# Mutations in a nanobody designed against ribosomal protein bS20

The target was small ribosomal subunit protein bS20.

Target sequence: MANIKSQIKRIRTNERRRLRNQSVKSSLRTAIRGFREAVDAGDKDKASELLHATSRKLDKAASKGVIHPNQAANKKSALALALNKL

Starting nanobody, numbered sequentially rather than by an antibody scheme: QVQLQESGGGLVQAGGSLRLSCAASGRTFSLFLMGWYRQAPGKEREFVATIFIGGSTNYADSVKGRFTISRDNAKNTVYLQMNSLKPEDTAVYYCAALDLGDDDDDDDFGKARNYWGQGTQVTVSS

Computed backbone of the complex, before any changes:
């Protein structure tokens, strides 16, 4: 029979991880949206600043296991490409 | 799984006009960046124009004032209006798109992808 105390701890740990991951992903979405808006406005200086800030957030999220490192690398490359075409 | 299909190429005399179209299929929402590149015989592929989903544009110096890029986000289609065409504009014109991926709740940040069309020939005779 499964240990009920261990199962309760697992449920609570999973919920905290889910909430942290949701918060980090929300921050990433906000950062990526800010970059998209700067590019849409043609503001190359701001887009470059936001690229660097967003890249740091993507790397940090990958180190925390919130996203896969390949996802961070792919997204950073795509944002850099978009900036280069501005 | 986006496919780009160019159309509108052909033969035109110098000083004439052509309108290129590129329709994206296999996706129901708008692509972040669409654009046109060209490759003349014996030359490297070169940038012509880009347009972002929000409408911001960029042009190569060689086409500024003569070419206009536009897009219809509902149709996922980009256009290149080419006026005052010159023989040096002769090339295969390629449509390109960048999809940054969706940030929806079900994915951990969808994979960004580059897409290229097969090209359409534009020939400008003197």

All structures and effects on binding described here were computed predictions, and none was measured.

## 1. Positions 111, 112 and 114

The first variant put leucine in place of Lys111, glutamine in place of Ala112 and leucine in place of Asn114, all in the binder's CDR3 loop. Ala112 had made a backbone hydrogen bond to target Asn74, while Lys111 and Asn114 had only grazed target Asn74 and Leu81, respectively.

Carrying these mutations, the binder formed a weaker predicted interaction than the starting design, which was retained. No reliable binding geometry emerged, and no single mutation could be blamed.

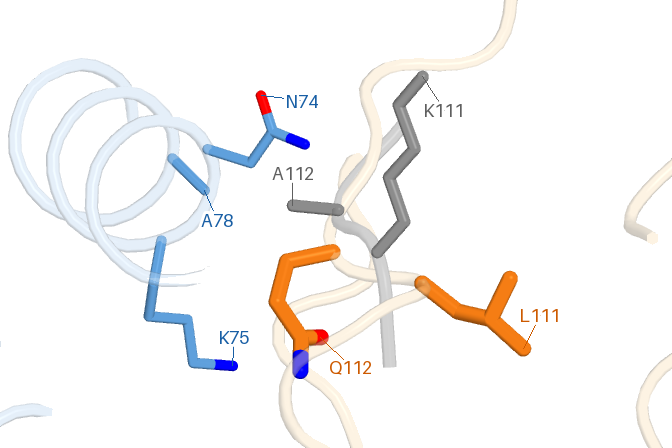
Glutamine in place of Ala112 and leucine in place of Lys111, with old side chains gray, new ones orange and target Asn74, Lys75 and Ala78 blue. Dashes in these pictures mark polar contacts in a single prediction; only those that persist from model to model count as bonds in the text.

## 2. Positions 53, 105 and 109

This variant had glutamate in place of Ile53 in CDR2, with threonine in place of Asp105 and leucine in place of Phe109 in CDR3. Ile53 had brushed target Asp40, and Asp105 target Arg29. Phe109 had packed against target Lys25, Leu28, Arg29, Ile32, Ile67 and Lys75.

The interface was predicted to become stronger, and all three mutations were carried forward. Leu109 still met target Lys25, Leu28 and Arg29, Glu53 just reached target Arg36, and Thr105 had no lasting contact. Elsewhere, binder Asp106 gained a salt bridge to target Lys25, while binder Leu98 lost some packing. The loop may have settled more favorably, but the cause was not isolated.

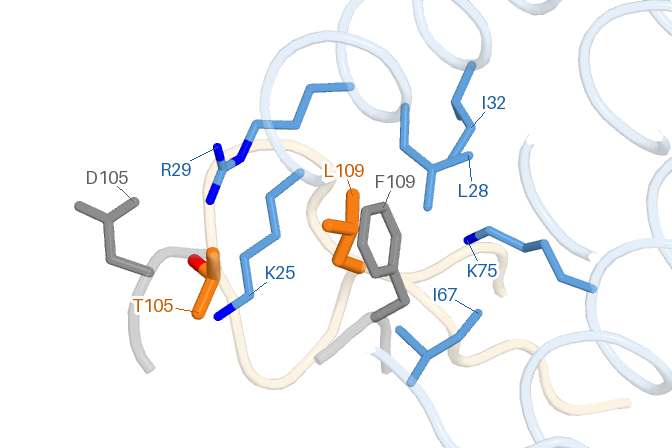
Leucine in place of Phe109 and threonine in place of Asp105, with target Lys25, Leu28, Arg29 and Ile32.

## 3. Position 112

Tyrosine was put in place of Ala112, which had rested against target Lys75. The predicted hold was far looser than that of variant 2, the best design so far. The binder could not be placed with confidence, perhaps because a ring did not fit where a methyl group had met the helix.

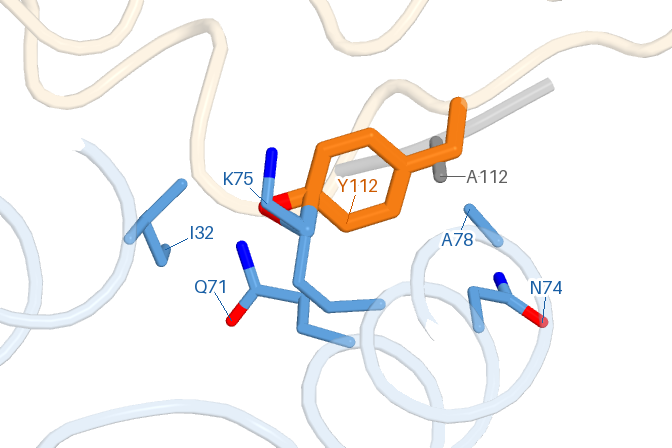
Tyrosine in place of Ala112, with target Gln71, Asn74, Lys75 and Ala78.

## 4. Position 106

Tyrosine stood in place of Asp106, a CDR3 residue that had formed salt bridges with target Lys25 and Arg29. With it, the binder made a weaker modelled interaction than variant 2. Tyr106 lay against target Lys25, but the neutral ring apparently could not make up for the lost charge pairing.

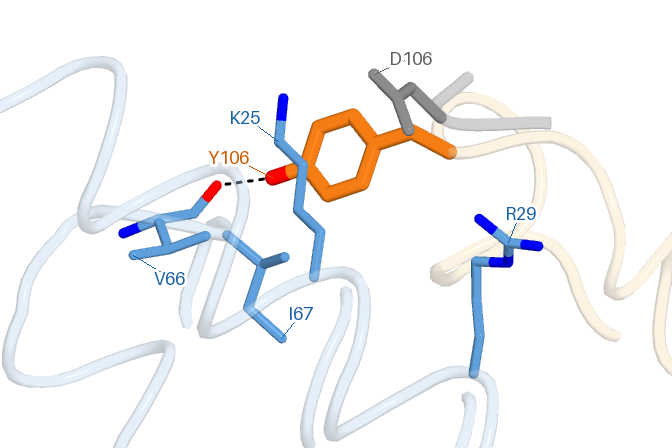
Tyrosine in place of Asp106, with target Lys25 and Arg29.

## 5. Positions 101 and 103

CDR3 received leucine in place of Gly101 and tyrosine in place of Asp103. The old residues had made backbone hydrogen bonds to target Arg36 and Arg29, respectively. Asp103 had also touched target Ile32 and paired with the charge of target Arg36.

The interface was expected to become much weaker than in variant 2, and no dependable arrangement was found. Added bulk may have crowded the loop off the helix, through either mutation or both.

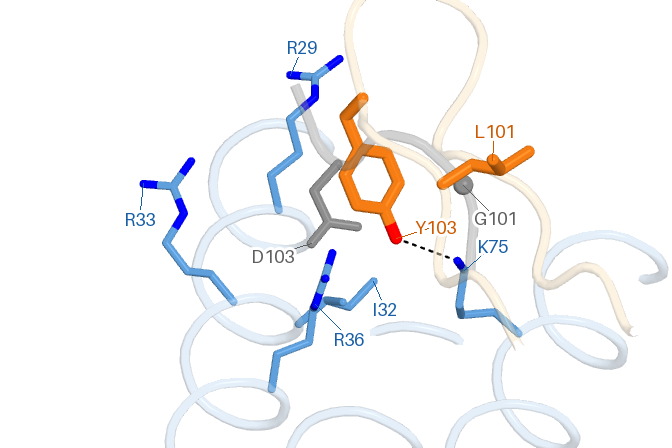
Leucine in place of Gly101 and tyrosine in place of Asp103, with target Arg29, Ile32, Arg33 and Arg36.

## 6. Position 32

The mutation was aspartate in place of Phe32, whose ring had reached from CDR1 to target Arg36, Val39 and Ala82. The computed grip was far looser than that of variant 2, and the binder's position became uncertain. A short, charged side chain was probably a poor cover for this largely nonpolar patch, despite the nearby arginine.

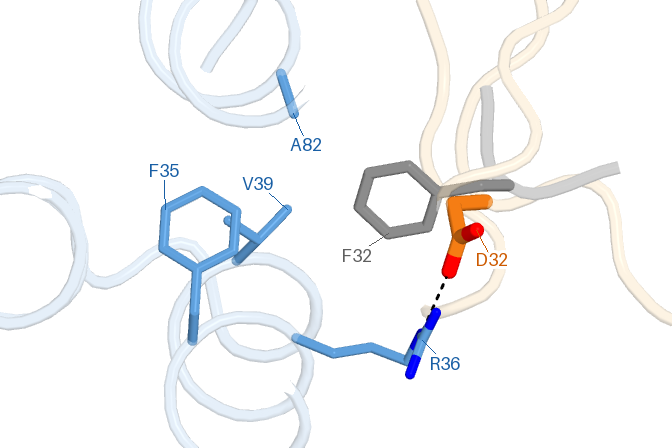
Aspartate in place of Phe32, with target Phe35, Arg36, Val39 and Ala82.

## 7. Position 109

Threonine was put in place of Leu109, which had lain against target Lys25, Leu28 and Arg29. The resulting binder had a much weaker predicted interaction than variant 2 and no well-defined placement. Shorter and more polar, threonine probably could not reproduce leucine's hydrophobic packing.

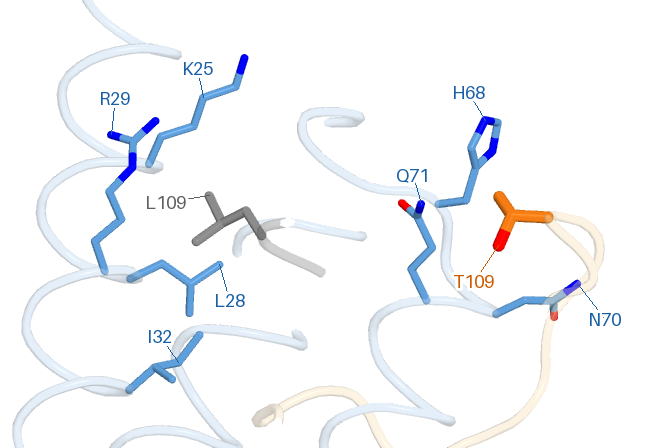
Threonine in place of Leu109, superimposed on the earlier design's pose, with target Lys25, Leu28, Arg29 and Ile32.

## 8. Positions 54, 98 and 109

This variant combined histidine in place of Gly54, methionine in place of Leu98 and tyrosine in place of Leu109. In CDR2, Gly54 had skimmed target Asp40. In CDR3, Leu98 had contacted target Ala78, and Leu109 target Lys25, Leu28 and Arg29.

Under these mutations, the modelled interface became far weaker than in variant 2. Burying the tyrosine hydroxyl might have been costly, but the structure was too uncertain to support any one explanation.

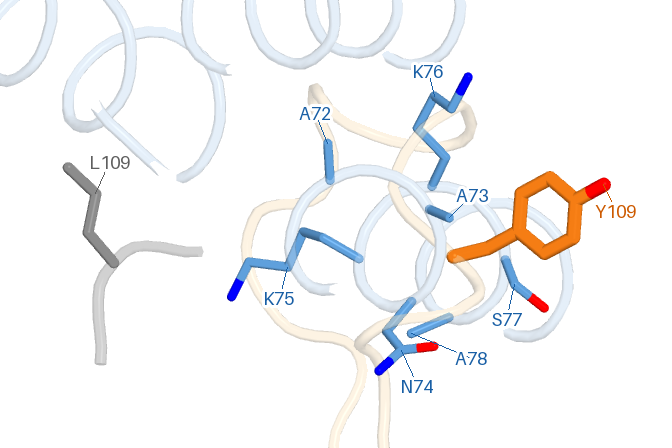
Tyrosine in place of Leu109, overlaid on the earlier design's pose, with target Ala72 through Ala78.

## 9. Positions 33, 109 and 112

The mutations were phenylalanine in place of Leu33 in CDR1, isoleucine in place of Leu109 and valine in place of Ala112. Leu33 had leaned on target Lys85, Leu109 on the patch around target Leu28, and Ala112 on target Lys75.

The predicted hold loosened greatly relative to variant 2, leaving no trustworthy contacts to inspect. All three side chains remained hydrophobic, so size or branching was the likelier problem.

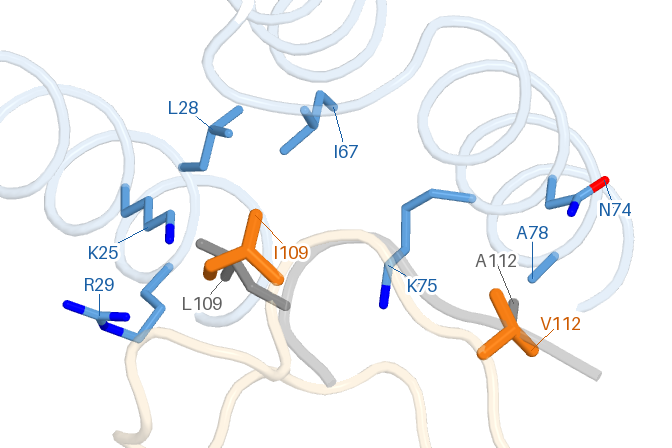
Isoleucine in place of Leu109 and valine in place of Ala112, with target Leu28, Arg29, Asn74 and Lys75.

## 10. Position 109

Glycine in place of Leu109 removed the side chain that had met target Lys25, Leu28 and Arg29. The binder then formed a far weaker computed interaction than variant 2, with no settled orientation. As with threonine, lost nonpolar packing was the likely cause, perhaps compounded by a more flexible loop.

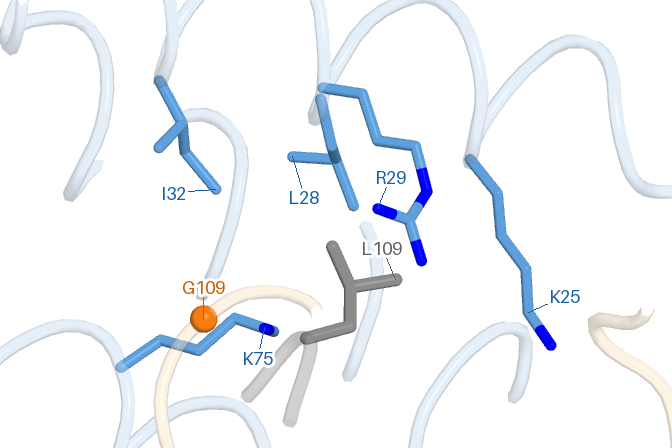
Glycine in place of Leu109, with target Lys25, Leu28, Arg29 and Ile32.

## 11. Position 110

Leucine stood in place of Gly110, a CDR3 residue that had made only glancing contact with target Ile67, Gln71 and Lys75. The interface was predicted to become stronger than in variant 2, and this became the best design so far.

Leu110 packed against target Ile67 and Gln71, apparently filling space that glycine had left empty. Neighboring Leu109 gained contact with target Ile32 and a backbone hydrogen bond to target Lys75. These gains seemed to outweigh the lost salt bridges from binder Asp103 and Asp106 to target Arg36 and Lys25, respectively.

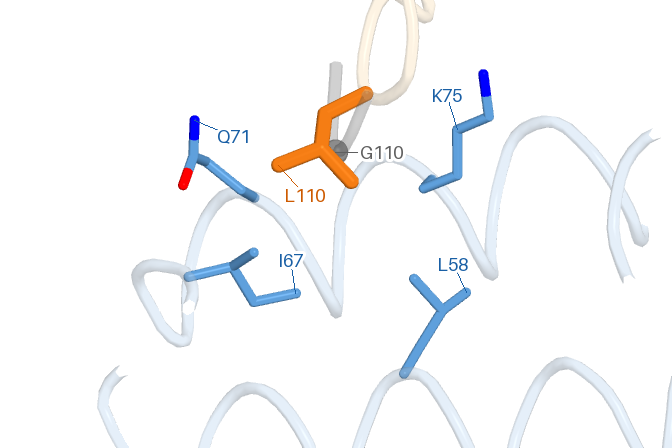
Leucine in place of Gly110, with target Leu58, Ile67, Gln71 and Lys75.

## 12. Position 112

Glutamate was put in place of Ala112, which had nestled against target Asn74 and Lys75 with a backbone hydrogen bond to the former. The expected hold was much looser than that of variant 11, and no convincing complex emerged. Despite the lysine's opposite charge, the site probably lacked room for a long side chain.

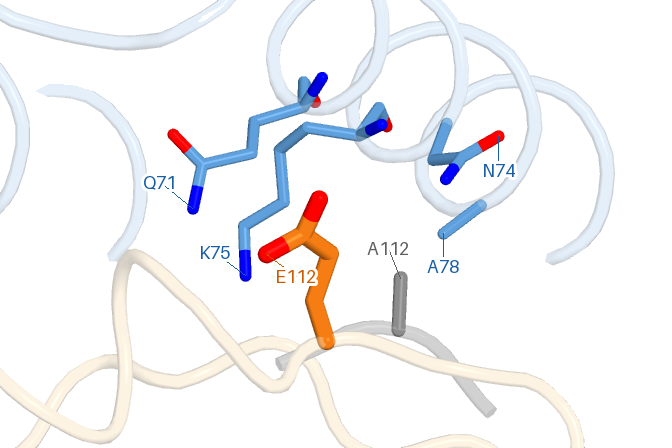
Glutamate in place of Ala112, with target Gln71, Asn74, Lys75 and Ala78.

## 13. Position 114

This variant had phenylalanine in place of Asn114, which had scarcely reached target Leu81. Its predicted interaction roughly matched that of variant 11, and the mutation was not kept. The ring did pack against target Leu81, but that contact may have been too peripheral to matter.

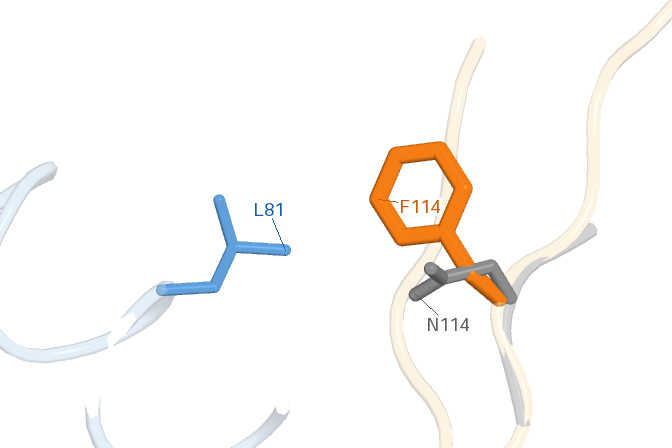
Phenylalanine in place of Asn114, with target Leu81.

## 14. Positions 101 and 108

CDR3 received glutamine in place of Gly101 and glutamate in place of Asp108. Gly101 had made a backbone hydrogen bond to target Arg36, and Asp108 had lightly touched target Lys75.

The computed interface became far weaker than in variant 11, and its geometry was unresolved. Together with variant 5, this suggested a need for glycine's size or flexibility at position 101, although that residue was never changed alone.

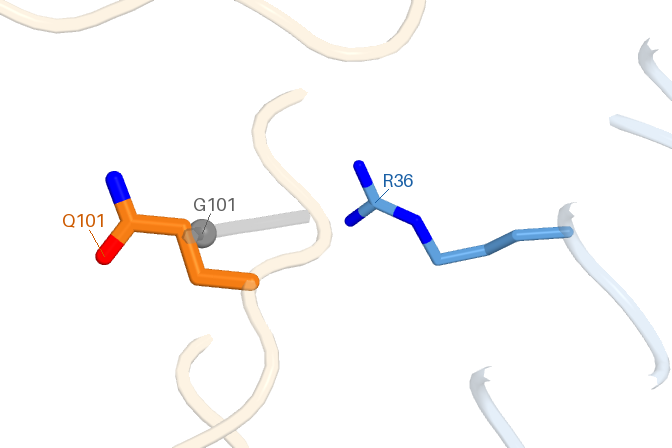
Glutamine in place of Gly101, with target Arg36.

## 15. Positions 103 and 106

The mutations were alanine in place of Asp103 and glycine in place of Asp106. Asp103 had made backbone hydrogen bonds to target Arg29 and Arg33 and a salt bridge to the latter. Asp106 had paired with target Arg29.

The modelled grip was far looser than that of variant 11. Ala103 only grazed target Arg29, Gly106 had no steady partner, and binder Leu109 lost its packing against target Leu28. Removing both polar anchors probably unsettled the loop.

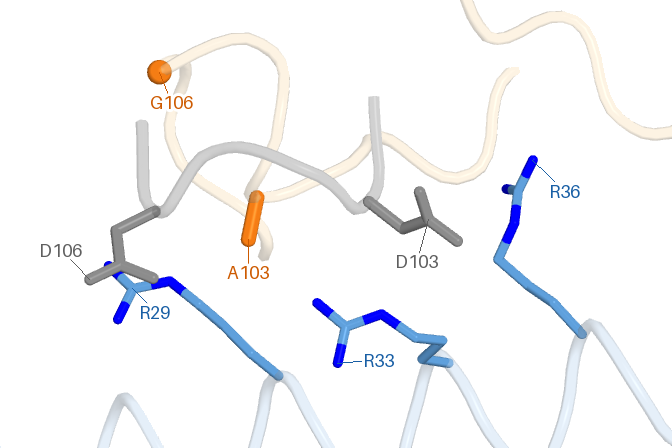
Alanine in place of Asp103 and glycine in place of Asp106, with target Arg29, Arg33 and Arg36.

## 16. Positions 54, 111 and 112

This variant had arginine in place of Gly54, aspartate in place of Lys111 and threonine in place of Ala112. The old residues had made backbone hydrogen bonds to target Asp40, Lys75 and Asn74, respectively.

Carrying these mutations, the binder formed a much weaker predicted interaction than variant 11. Arg54 rested on target Asp40, Asp111 brushed target Lys75, and Thr112 met target Lys75 and Ala78. The backbone bonds were gone, which plausibly explained the decline without singling out a mutation.

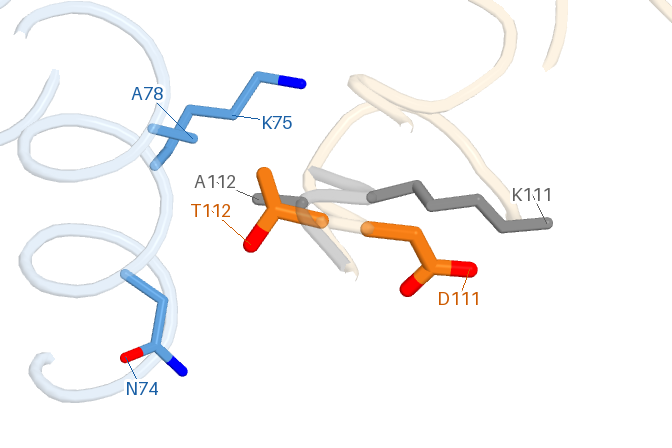
Threonine in place of Ala112 and aspartate in place of Lys111, with target Asn74, Lys75 and Ala78.

## 17. Position 106

Glutamine was put in place of Asp106, the salt-bridge partner of target Arg29. The predicted interface became neither appreciably stronger nor weaker, so variant 11 remained the best design so far.

Gln106 made faint contacts with target Gln22, Lys25, Ser26 and Arg29. The charge thus seemed dispensable here. Tyrosine may have cost more in variant 4 because of its bulk, or because Asp106 had then also paired with target Lys25.

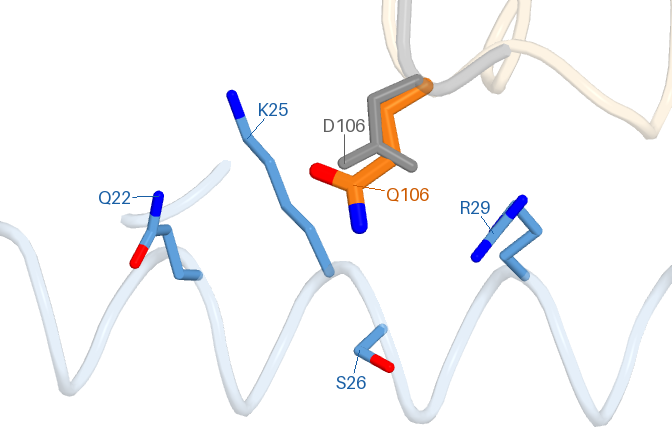
Glutamine in place of Asp106, with target Gln22, Lys25, Ser26 and Arg29.

## 18. Positions 103 and 109

The mutations were threonine in place of Asp103 and phenylalanine in place of Leu109, the latter restoring the starting residue. Asp103 had bonded to target Arg29 and Arg33. Leu109 had covered target Lys25, Leu28, Arg29 and Ile32, with a backbone hydrogen bond to target Lys75.

The predicted hold was tighter than that of variant 11, and both mutations were kept. Thr103 retained the backbone bond to target Arg29 and packed against target Arg36, giving up the bonds to target Arg33. Phe109 had the same partners as leucine and may have filled the space more fully, though the two contributions were not separated.

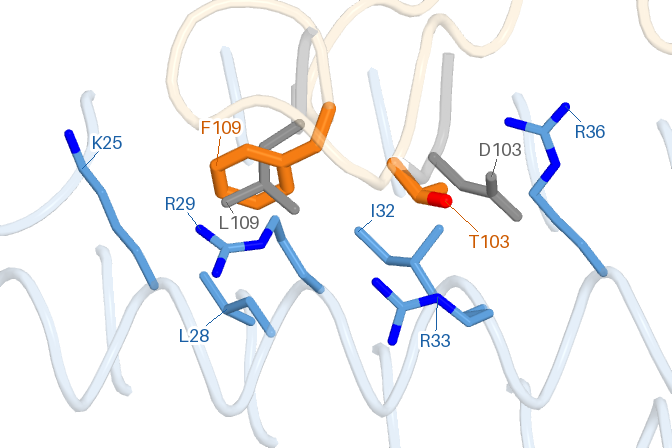
Phenylalanine in place of Leu109 and threonine in place of Asp103, with target Leu28, Arg29, Ile32, Arg33 and Arg36.

## The best design and what the target favored

Variant 18 was the best overall, with a confidently modelled interface and far stronger predicted binding than the starting design. It carried glutamate in place of Ile53, threonine in place of both Asp103 and Asp105, and leucine in place of Gly110.

Final sequence: QVQLQESGGGLVQAGGSLRLSCAASGRTFSLFLMGWYRQAPGKEREFVATIFEGGSTNYADSVKGRFTISRDNAKNTVYLQMNSLKPEDTAVYYCAALDLGDTDTDDDFLKARNYWGQGTQVTVSS

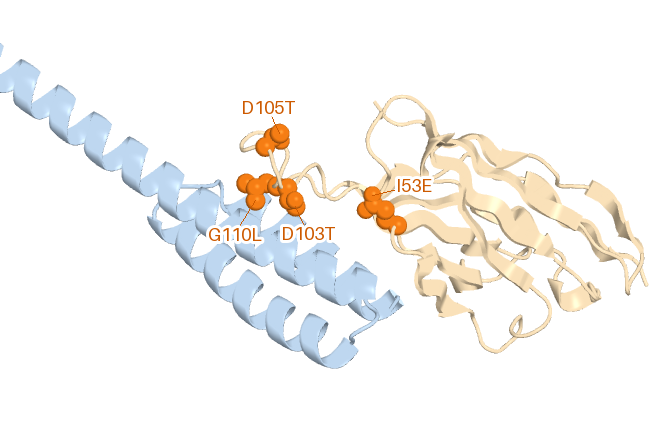
The final complex, with the target pale blue, the binder pale orange and side chains that differ from the start as orange spheres.

The predictions favored hydrophobic side chains against the target's helices: phenylalanine or leucine at binder position 109 for the patch around target Leu28, leucine at 110 for target Ile67 and Gln71, and phenylalanine at 32 for target Val39 and Ala82. Binder Leu33, Phe52, Leu98 and Leu100 extended this packing, and binder Tyr37 and Asn58 hydrogen-bonded to target Lys85, though none of these was tested alone.

Polar residues suited the target's arginines. In the final model, binder Glu53, Asp104 and Asp106 paired with target Arg36, Arg33 and Arg29, respectively, although Glu53 also lay near the like charge of target Asp40. Not every charge was needed, since threonine served at binder position 103 and glutamine was tolerated at 106.

The predictions also favored keeping the binder small where its backbone met the target, with alanine at 112 and, less certainly, glycine at 101. They disfavored larger residues at those sites, aspartate at 32, tyrosine at 106, small or polar residues at 109, and stripping the polar side chains from 103 and 106 together.